# Designing a nanobody against a Variovorax DUF3658 protein

The target is a DUF3658 domain-containing protein from Variovorax, or possibly one domain of it: MPRRCKVFGRIWPEADVHPGHASWGFRTMTDNDTFDTELSPAEREQVARLPESDLALIDAALLSQVTGQWRKVARVVGMAMLSMPDHTEDVPDAFFARRVALLVESGRLESQGDLRRMRFSEVRWRSA

The starting nanobody (VHH) is: EVQLVESGGGLVQAGGSLRLSCVASGITDDDSIVAWYRQPPGNERDWVATIFGDIAKLADSVKGRFTVSRDNAKNTLYLQMNSLEPEDTATYYCWDFDNNIWGQGTLVTVSS

In silico complex, binder last:
């Protein structure tokens, strides 16, 4: 199994830092060339193995964090991940973000902004 | 702009304790999701703990030895580390998940 961030499921890319190089300040540059919804090859294999019961738990956790007010997708994702049982703690935040996009596509949620960038998009319950 | 600054790292003998602080400045939410990560020398960064309000989760490797707390009046997240082991040697980072902001880290060295 590849090493993972347990709560958010993301493997933090090792910075391209040579031994003895003391440039942590280089890491303050955003390396956001990819969308928040992208999965690494290892992450894709992991989520492909999730049973439907775990998908239902993830969707339920996400929906429980949505209100009638616009809320940042990042907050919805982070709160859902915190509410999940331990056996799903390795599921990456990118997969949760993909599930949000699916819930919008299915008509459950309204969205604004770019759903591929969870800190630049918002969701709420669809108005009746 | 939100900035995070870690402090409290240092050299400590195995079995000892340290308390790390992560001070947030700038415009912050009192209820941001904030986490501790650590990067052992030559290894990938590992998740340590996450806190939101009164909800806290810790990695299995540190449960029972570490606790996480926050003081909203000081905009400070704490990591209390007890019963330290040499395997806890790492640079410790705090991360504001809501804003995707990392601190610069504080080095903890645990000697045997």
């Amino acid at each position: 199994m590849p090493r993972r961030c347990k709560v958010f499921g993301r493997i933090w890319p090792e910075a391209d830092v040579h031994p003895g190089h003391a440039s942590w300040g280089f890491r303050t540059m955003t390396d956001n060339d990819t969308f928040d919804t992208e999965l690494s090859p290892a992450e894709r294999e992991q989520v492909a193995r999730l049973p439907e019961s775990d998908l239902a738990l993830i969707d339920a956790a996400l929906l429980s964090q949505v209100t009638g007010q616009w809320r940042k997708v990042a907050r919805v994702v982070g709160m859902a991940m915190l509410s999940m049982p331990d056996h799903t703690e390795d599921v990456p935040d990118a997969f949760f973000a993909r599930r949000v996009a699916l819930l919008v596509e299915s008509g459950r949620l309204e969205s604004q902004g770019d759903l591929r960038r969870m800190r630049f998009s918002e969701v709420r319950w669809r108005s009746a | 702009e939100v900035q995070l600054v870690e402090s409290g790292g240092g050299l400590v003998q195995a079995g000892g304790s340290l308390r790390l602080s992560c001070v947030a400045s700038g415009i912050t939410d009192d209820d941001s999701i904030v986490a501790w990560y650590r990067q052992p020398p030559g290894n990938e960064r590992d998740w340590v703990a996450t806190i939101f309000g009164d909800i806290a989760k810790l990695a299995d490797s540190v449960k029972g030895r570490f606790t996480v707390s926050r003081d909203n009046a000081k905009n400070t997240l704490y990591l209390q580390m007890n019963s330290l082991e040499p395997e806890d040697t790492a640079t410790y980072y705090c991360w504001d998940f809501d804003n995707n902001i990392w601190g610069q880290g504080t080095l903890v060295t645990v000697s045997s």

The target's site combines helical residues, including Ala74, Arg75, Gly78, Met79 and Leu82, with loop residues such as Phe8, Trp12, Met84 and Arg119. It offers a largely hydrophobic surface bordered by positive charge, which the starting binder meets with its framework and all three CDRs.

Residues are numbered sequentially along each chain, without an antibody numbering scheme. All structures and outcomes here are computed predictions, and none is measured. Each mutant is built on the running best and compared with it, beginning with the starting design.

## p.Lys57Arg/p.Asp98Asn

Binder Lys57 in CDR2 hydrogen-bonds to the backbone of target Met84, while Asp98 in CDR3 forms a salt bridge with target Arg75. My guess from the modelling is that these edits greatly weaken binding.

The mutant cannot be placed reliably on the target. Asparagine lacks the charge for a salt bridge, and arginine's broader tip may not fit where lysine's does. Either could be responsible.

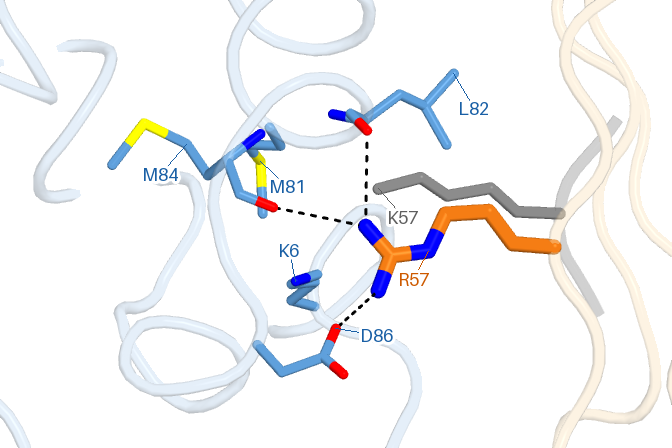
p.Lys57Arg near target Leu82, Met84 and Asp86, with the old side chain gray, the new one orange and target residues blue. In every panel, a dashed line is a polar contact in that particular model; some don't hold up in repeat predictions, and the text doesn't count them.

## p.Asp31His/p.Lys57Arg

Binder Asp31 in CDR1 holds target Arg75 through a salt bridge and a backbone hydrogen bond, and Lys57 bonds to target Met84. Predicted affinity after these edits is reduced.

Again no dependable binding geometry emerges. Histidine removes a negative partner of Arg75, a plausible cost, but both mutants so far also share Arg57, so the cause stays open.

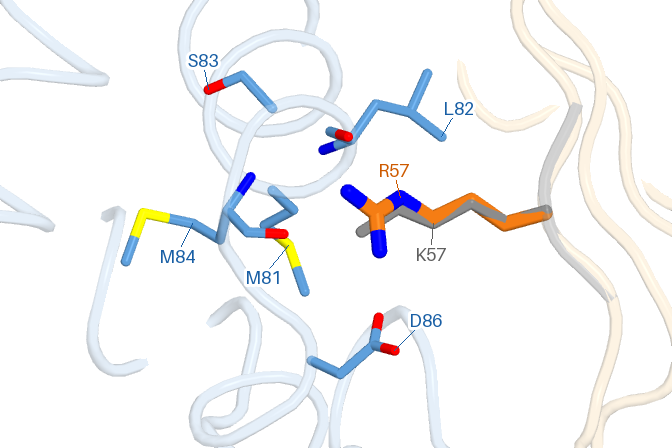
p.Lys57Arg, laid onto the earlier design's pose, near target Leu82, Met84 and Asp86.

## p.Asp98Glu

This edit lengthens the CDR3 acid that pairs with target Arg75. In the model it seems inconsequential for binding, and the starting design remains the running best.

The binder moves somewhat. Glu98 keeps the salt bridge, lies against Arg75 and adds a backbone hydrogen bond to target Arg119. Since these extras bring no clear gain, the charge probably matters more than the reach.

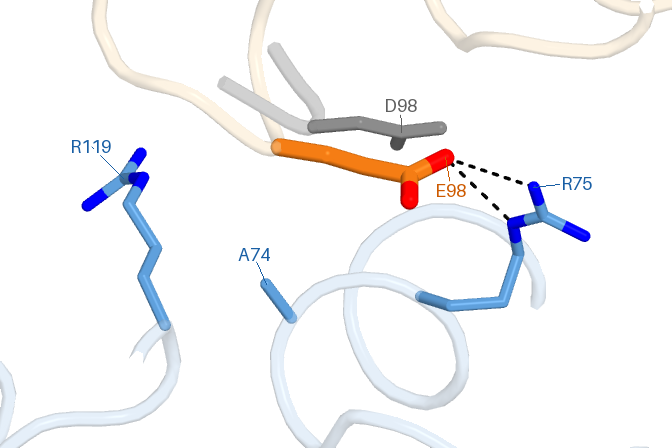
p.Asp98Glu beside target Ala74, Arg75 and Arg119.

## p.Ile33Asp

Binder Ile33 in CDR1 rests against Gly78, Met79 and Leu82 of the target helix. The computed verdict is sharply reduced binding.

This single edit leaves the complex without a credible arrangement. Aspartate probably gives up the hydrophobic fit and would have to shed water against a surface that cannot satisfy its charge, even with Arg75 nearby.

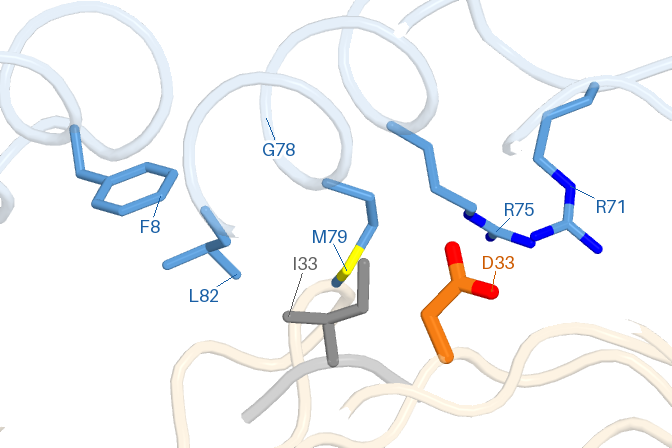
p.Ile33Asp among target Arg75, Gly78, Met79 and Leu82.

## p.Asp29Glu/p.Asn100Ser

Binder Asp29 in CDR1 makes a salt bridge with target Arg75, and Asn100 in CDR3 leans on target Arg119. My reading of the prediction is that the pair weakens binding.

In the altered pose, Glu29 has no lasting partner and Ser100 only grazes Arg119. Binder Trp102 also loses target Trp12. These losses may add up, though neither edit is tested alone.

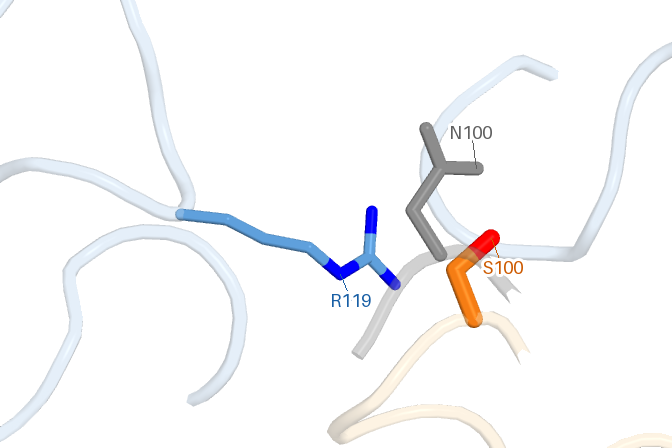
p.Asn100Ser beside target Arg119.

## p.Thr50Val/p.Lys57Met

Binder Thr50 in CDR2 sits against target Phe8 and Leu82, and Lys57 bonds to the backbone of target Met84. Expected affinity after these edits is greatly reduced.

The prediction does not settle on a trustworthy complex. Valine resembles threonine in shape, whereas methionine cannot replace lysine's hydrogen bond. That makes position 57 the likelier cause, though valine's missing hydroxyl could also matter.

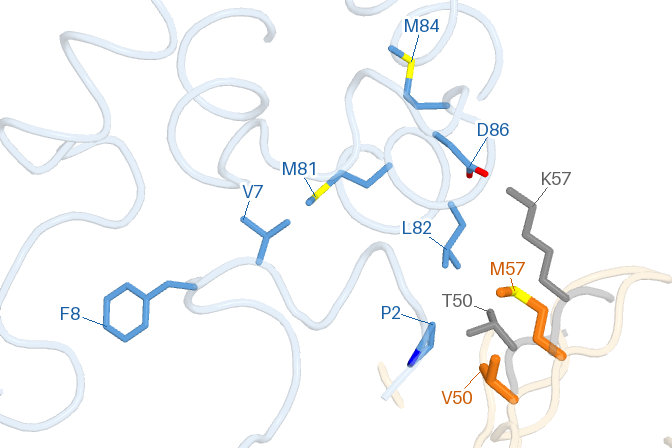
p.Thr50Val/p.Lys57Met near target Phe8, Leu82 and Met84.

## p.Val34Met/p.Asp98Glu

Binder Val34 in CDR1 has no consistent contact with the target, while Asp98 pairs with target Arg75. Together the edits appear favorable to predicted binding, and both enter the running best.

The binder repositions, with Glu98 lying along Arg75 and keeping the salt bridge. Met34 stays off the target. Because p.Asp98Glu alone is neutral, Met34 seems to contribute, by itself or together with Glu98. The contacts do not show how, though it may change the packing beneath the binder's loops.

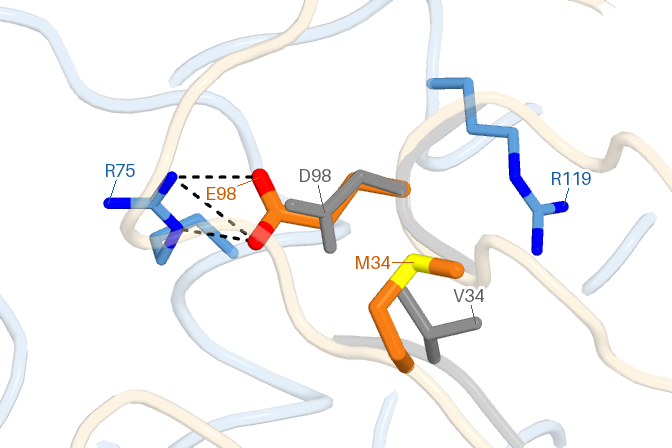
p.Val34Met/p.Asp98Glu with target Arg75 and Arg119.

## p.Ile55Leu/p.Asn100Asp

Binder Ile55 in CDR2 has no regular target partner, and Asn100 touches target Arg119. The model's verdict is reduced binding, so neither edit is kept.

Leu55 remains away from the target, and Asp100 stays against Arg119. As the binder resettles, its Lys57 loses the hydrogen bond to target Met84. That loss may outweigh relief from a like-charge pairing, binder Asp60 near target Glu89, which also disappears.

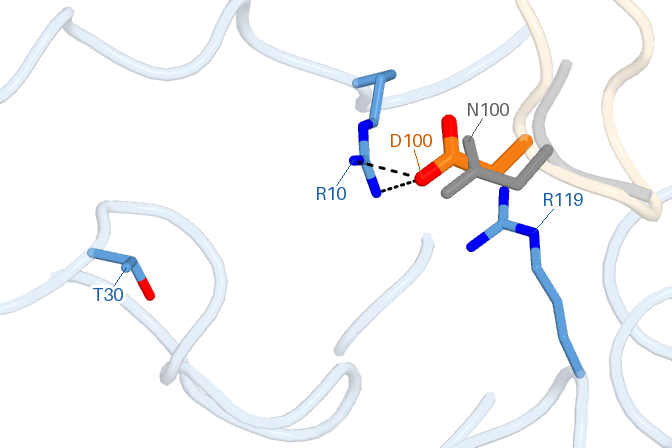
p.Asn100Asp near target Arg10, Thr30 and Arg119.

## p.Ser32Pro

Binder Ser32 lies in CDR1 between Asp31 and Ile33, without a persistent target contact of its own. My guess from the model is that proline leaves binding about unchanged, and the running best keeps serine.

Pro32 brushes target Arg75, and a change in pose separates binder Asp60 from target Glu89. The loop apparently accepts proline's constrained backbone, but removing that possible repulsion brings no evident benefit.

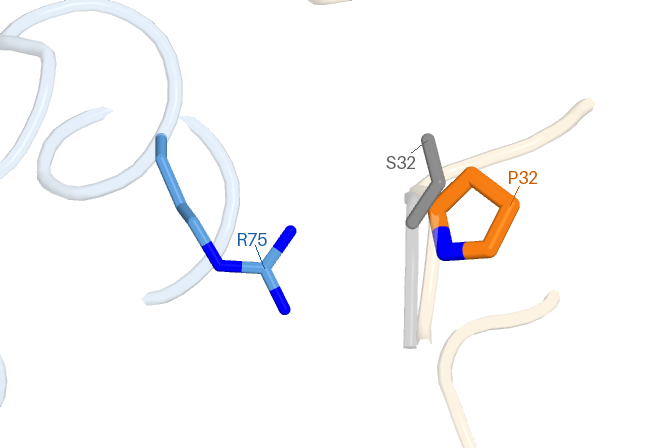
p.Ser32Pro beside target Arg75.

## p.Asp29Leu/p.Thr50Ile

In the running best, binder Asp29 only skims target Arg75, while Thr50 contacts target Phe8 and Leu82. Predicted affinity after these edits is essentially unchanged, and they are not carried forward.

The binder adjusts, leaving Leu29 without a stable contact. Ile50 keeps target Leu82 and trades Phe8 for Phe26. Unless the effects cancel, the acid at 29 is dispensable here, and position 50 tolerates a nonpolar branched side chain.

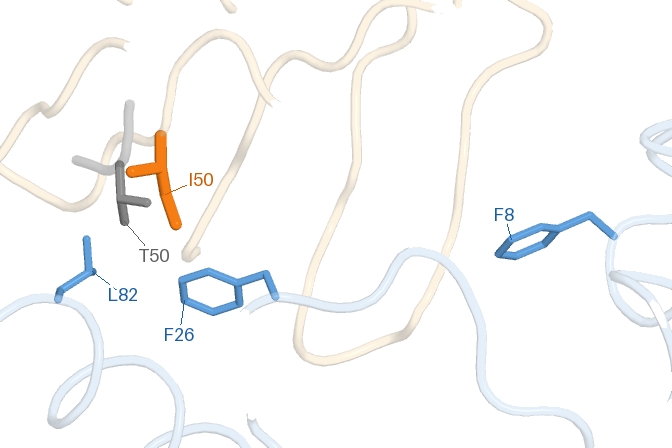
p.Thr50Ile among target Phe8, Phe26 and Leu82.

## p.Phe52Gly/p.Asn100Asp

Binder Phe52 in CDR2 now presses against target Arg75 and Met79, and Asn100 against target Arg119. The pair seems favorable to modelled binding, and both edits join the running best.

Gly52 makes only glancing contact with target Met79 and Leu82, but the binder reseats so that its Ile55 reaches Leu82. Removing the ring may let CDR2 settle against the helix. Asp100 still touches Arg119, and its charge may suit that neighbor, although no salt bridge appears. Its earlier pairing with Leu55 fares worse, which points toward Gly52 without isolating it.

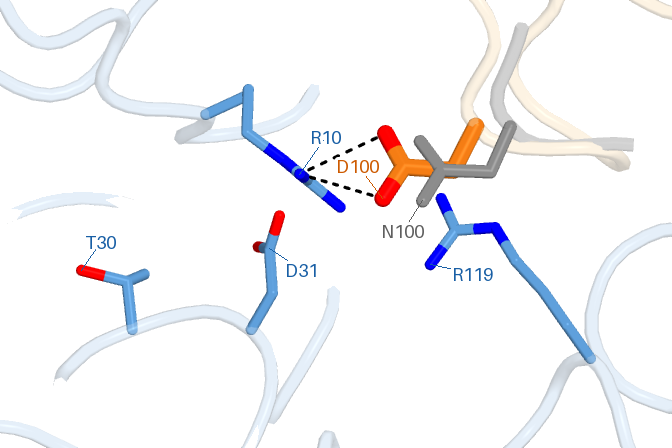
p.Asn100Asp near target Arg10, Thr30, Asp31 and Arg119.

## p.Gly52Phe/p.Ile55Phe

Binder Gly52 lightly meets target Met79 and Leu82, while Ile55 now lies against target Leu82 and Ser83. The predicted verdict is greatly reduced binding.

Phe52 makes fuller contact with Met79 and Leu82, but the binder is displaced and Phe55 hardly reaches Leu82. The rings probably crowd CDR2 out of its seat, and their separate effects are unknown.

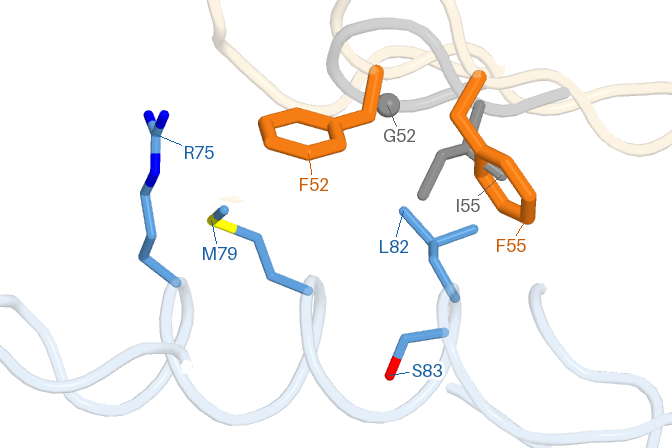
p.Gly52Phe/p.Ile55Phe beside target Arg75, Met79, Leu82 and Ser83.

## p.Leu58Tyr

Binder Leu58 in CDR2 makes no sustained contact with the target. I read the prediction as leaving binding about the same, so leucine stays.

Despite some movement of the binder, Tyr58 finds no partner either. The position probably lies too far from the target for a ring or hydroxyl to help.

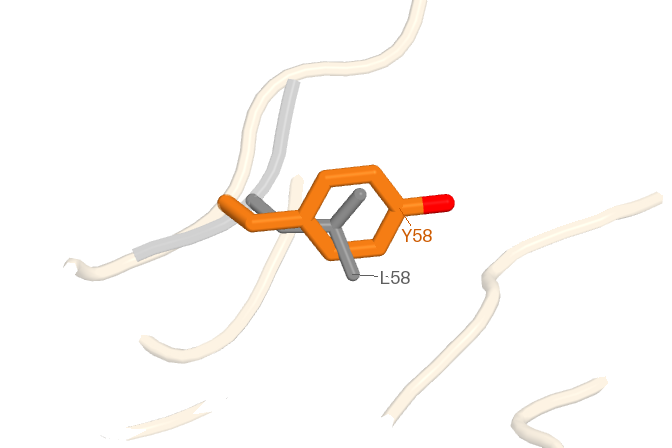
p.Leu58Tyr, with no target residue close enough to be drawn.

## p.Glu98Asp

Binder Glu98 lies along target Arg75, forms a salt bridge with it and makes a backbone hydrogen bond to target Arg119. Computed affinity after the reversion is about unchanged, and the running best retains glutamate.

The pose adjusts, and Asp98 preserves both polar interactions while giving up the packing against Arg75. As with the forward edit, either acid appears to serve.

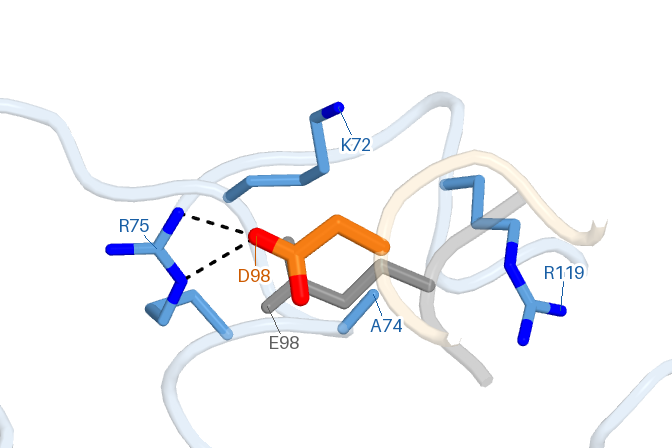
p.Glu98Asp near target Lys72, Ala74, Arg75 and Arg119.

## p.Ser32Gly/p.Gly52Asp

Binder Ser32 just reaches target Arg75, and Gly52 sits at the edge of target Met79 and Leu82. These edits seem strongly unfavorable to predicted binding.

No reliable docking results. Asp52 would bring charge to the same hydrophobic helix face where Asp33 fares badly, and Gly32 may loosen CDR1. Either or both could account for the loss.

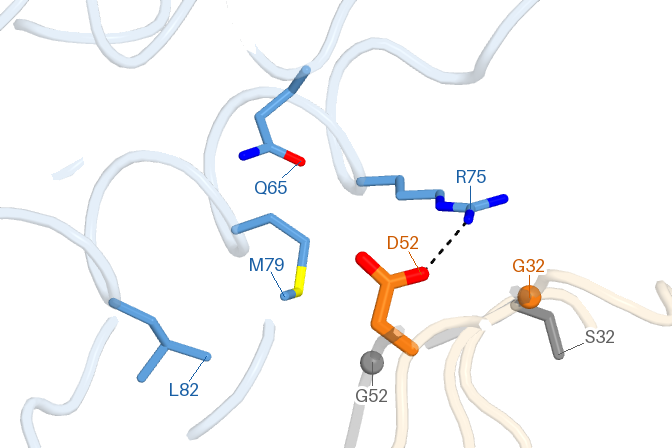
p.Ser32Gly/p.Gly52Asp near target Arg75, Met79 and Leu82.

## p.Phe97His/p.Asp100Phe

Binder Phe97 in CDR3 nestles among target Phe8, Ala74, Gly78 and Met118 and makes a backbone hydrogen bond to target Arg119, which Asp100 also touches. The modelled verdict is reduced binding.

His97 retains only Ala74, touching it and hydrogen-bonding to its backbone. Phe100 spreads across target Thr28, Met29 and Arg119. That added surface apparently cannot offset a poorly filled hydrophobic pocket, though losing the charge at 100 may also contribute.

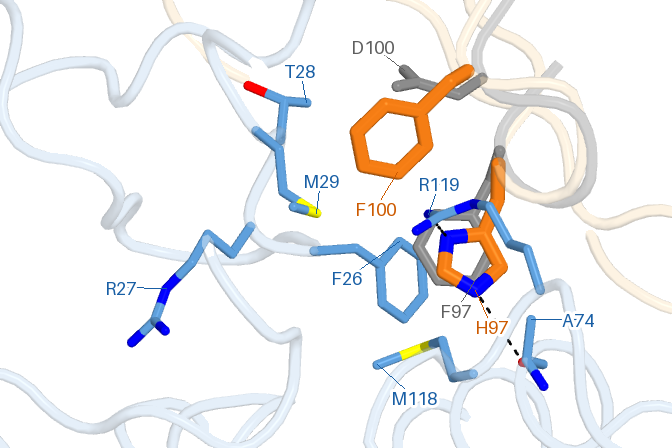
p.Phe97His/p.Asp100Phe near target Thr28, Met29, Ala74, Met118 and Arg119.

## p.Ser32Pro

This edit now enters a binder carrying Gly52 and Asp100, in which Ser32 grazes target Arg75. My guess from the prediction is that it strengthens binding, and it joins the running best.

Pro32 touches Arg75 just as lightly, but neighboring binder Asp31 gains a backbone hydrogen bond to that arginine. Proline may hold CDR1 in a shape that presents Asp31 well. The same edit is neutral earlier, so its value seems to depend on how the binder is seated.

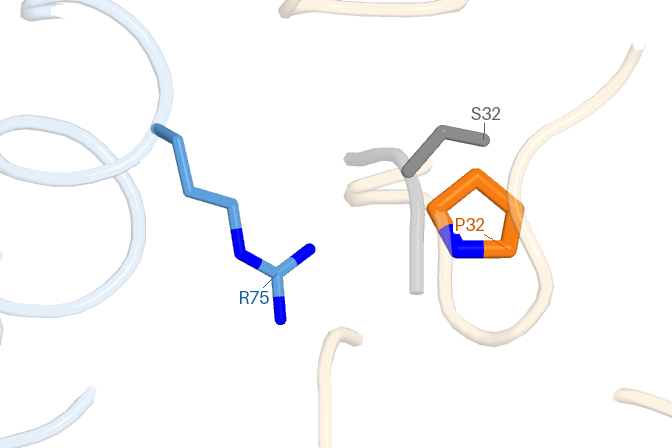
p.Ser32Pro next to target Arg75.

## p.Gly52Met

Binder Gly52 has only marginal contact with target Met79 and Leu82. Predicted affinity after the edit is reduced, so glycine stays.

Met52 fits against both residues, but binder Asp31 loses its salt bridge with target Arg75, and binder Trp102 leaves target Trp12. This single edit suggests that bulk at 52 buys local contact at the expense of the wider interface.

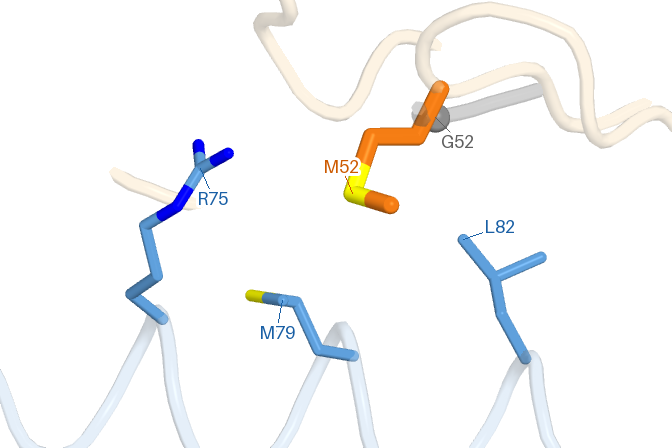
p.Gly52Met beside target Arg75, Met79 and Leu82.

## The resulting design

The overall best carries p.Ser32Pro/p.Val34Met/p.Phe52Gly/p.Asp98Glu/p.Asn100Asp. Its modelled interface is confident, and it is predicted to bind far better than the starting design.

Its sequence is: EVQLVESGGGLVQAGGSLRLSCVASGITDDDPIMAWYRQPPGNERDWVATIGGDIAKLADSVKGRFTVSRDNAKNTLYLQMNSLEPEDTATYYCWDFENDIWGQGTLVTVSS

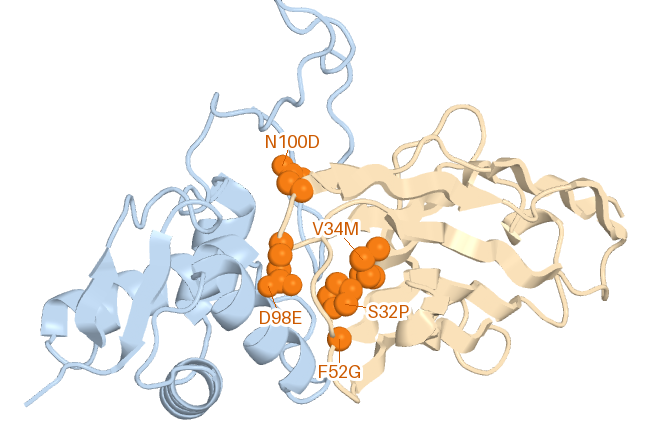
The whole final complex, with the target pale blue, the binder pale orange and side chains that differ from the start as orange spheres.

## What the target wants from a binder

The predictions favor hydrophobic cover for the target helix. Binder Ile33 meets target Gly78 and Met79, Thr50 meets Phe8 and Leu82, Ile55 meets Leu82 and Ser83, and Phe97 fits among Ala74, Gly78 and Met118. Aromatic binder residues Tyr37, Trp47, Trp95 and Trp102, along with Arg45, cover the target's N-terminal loop, but their importance is untested.

Beside target Arg75, the predictions favor acids: aspartate at binder position 31, and aspartate or glutamate at 98. Binder Lys57 is worth keeping for its bond to the backbone of target Met84, since every mutant replacing it fares worse, although always alongside another edit. Asp100 is compatible with target Arg119, with no isolated evidence of benefit.

The predictions also favor binder residues that seem to help indirectly: glycine at 52, methionine at 34 and, in that setting, proline at 32. They argue against charge facing the hydrophobic patch, against bulk at 52 and, less certainly, against a ring at 55 or a polar replacement for Phe97. A side chain that adds contacts is a poor trade when it costs established ones elsewhere.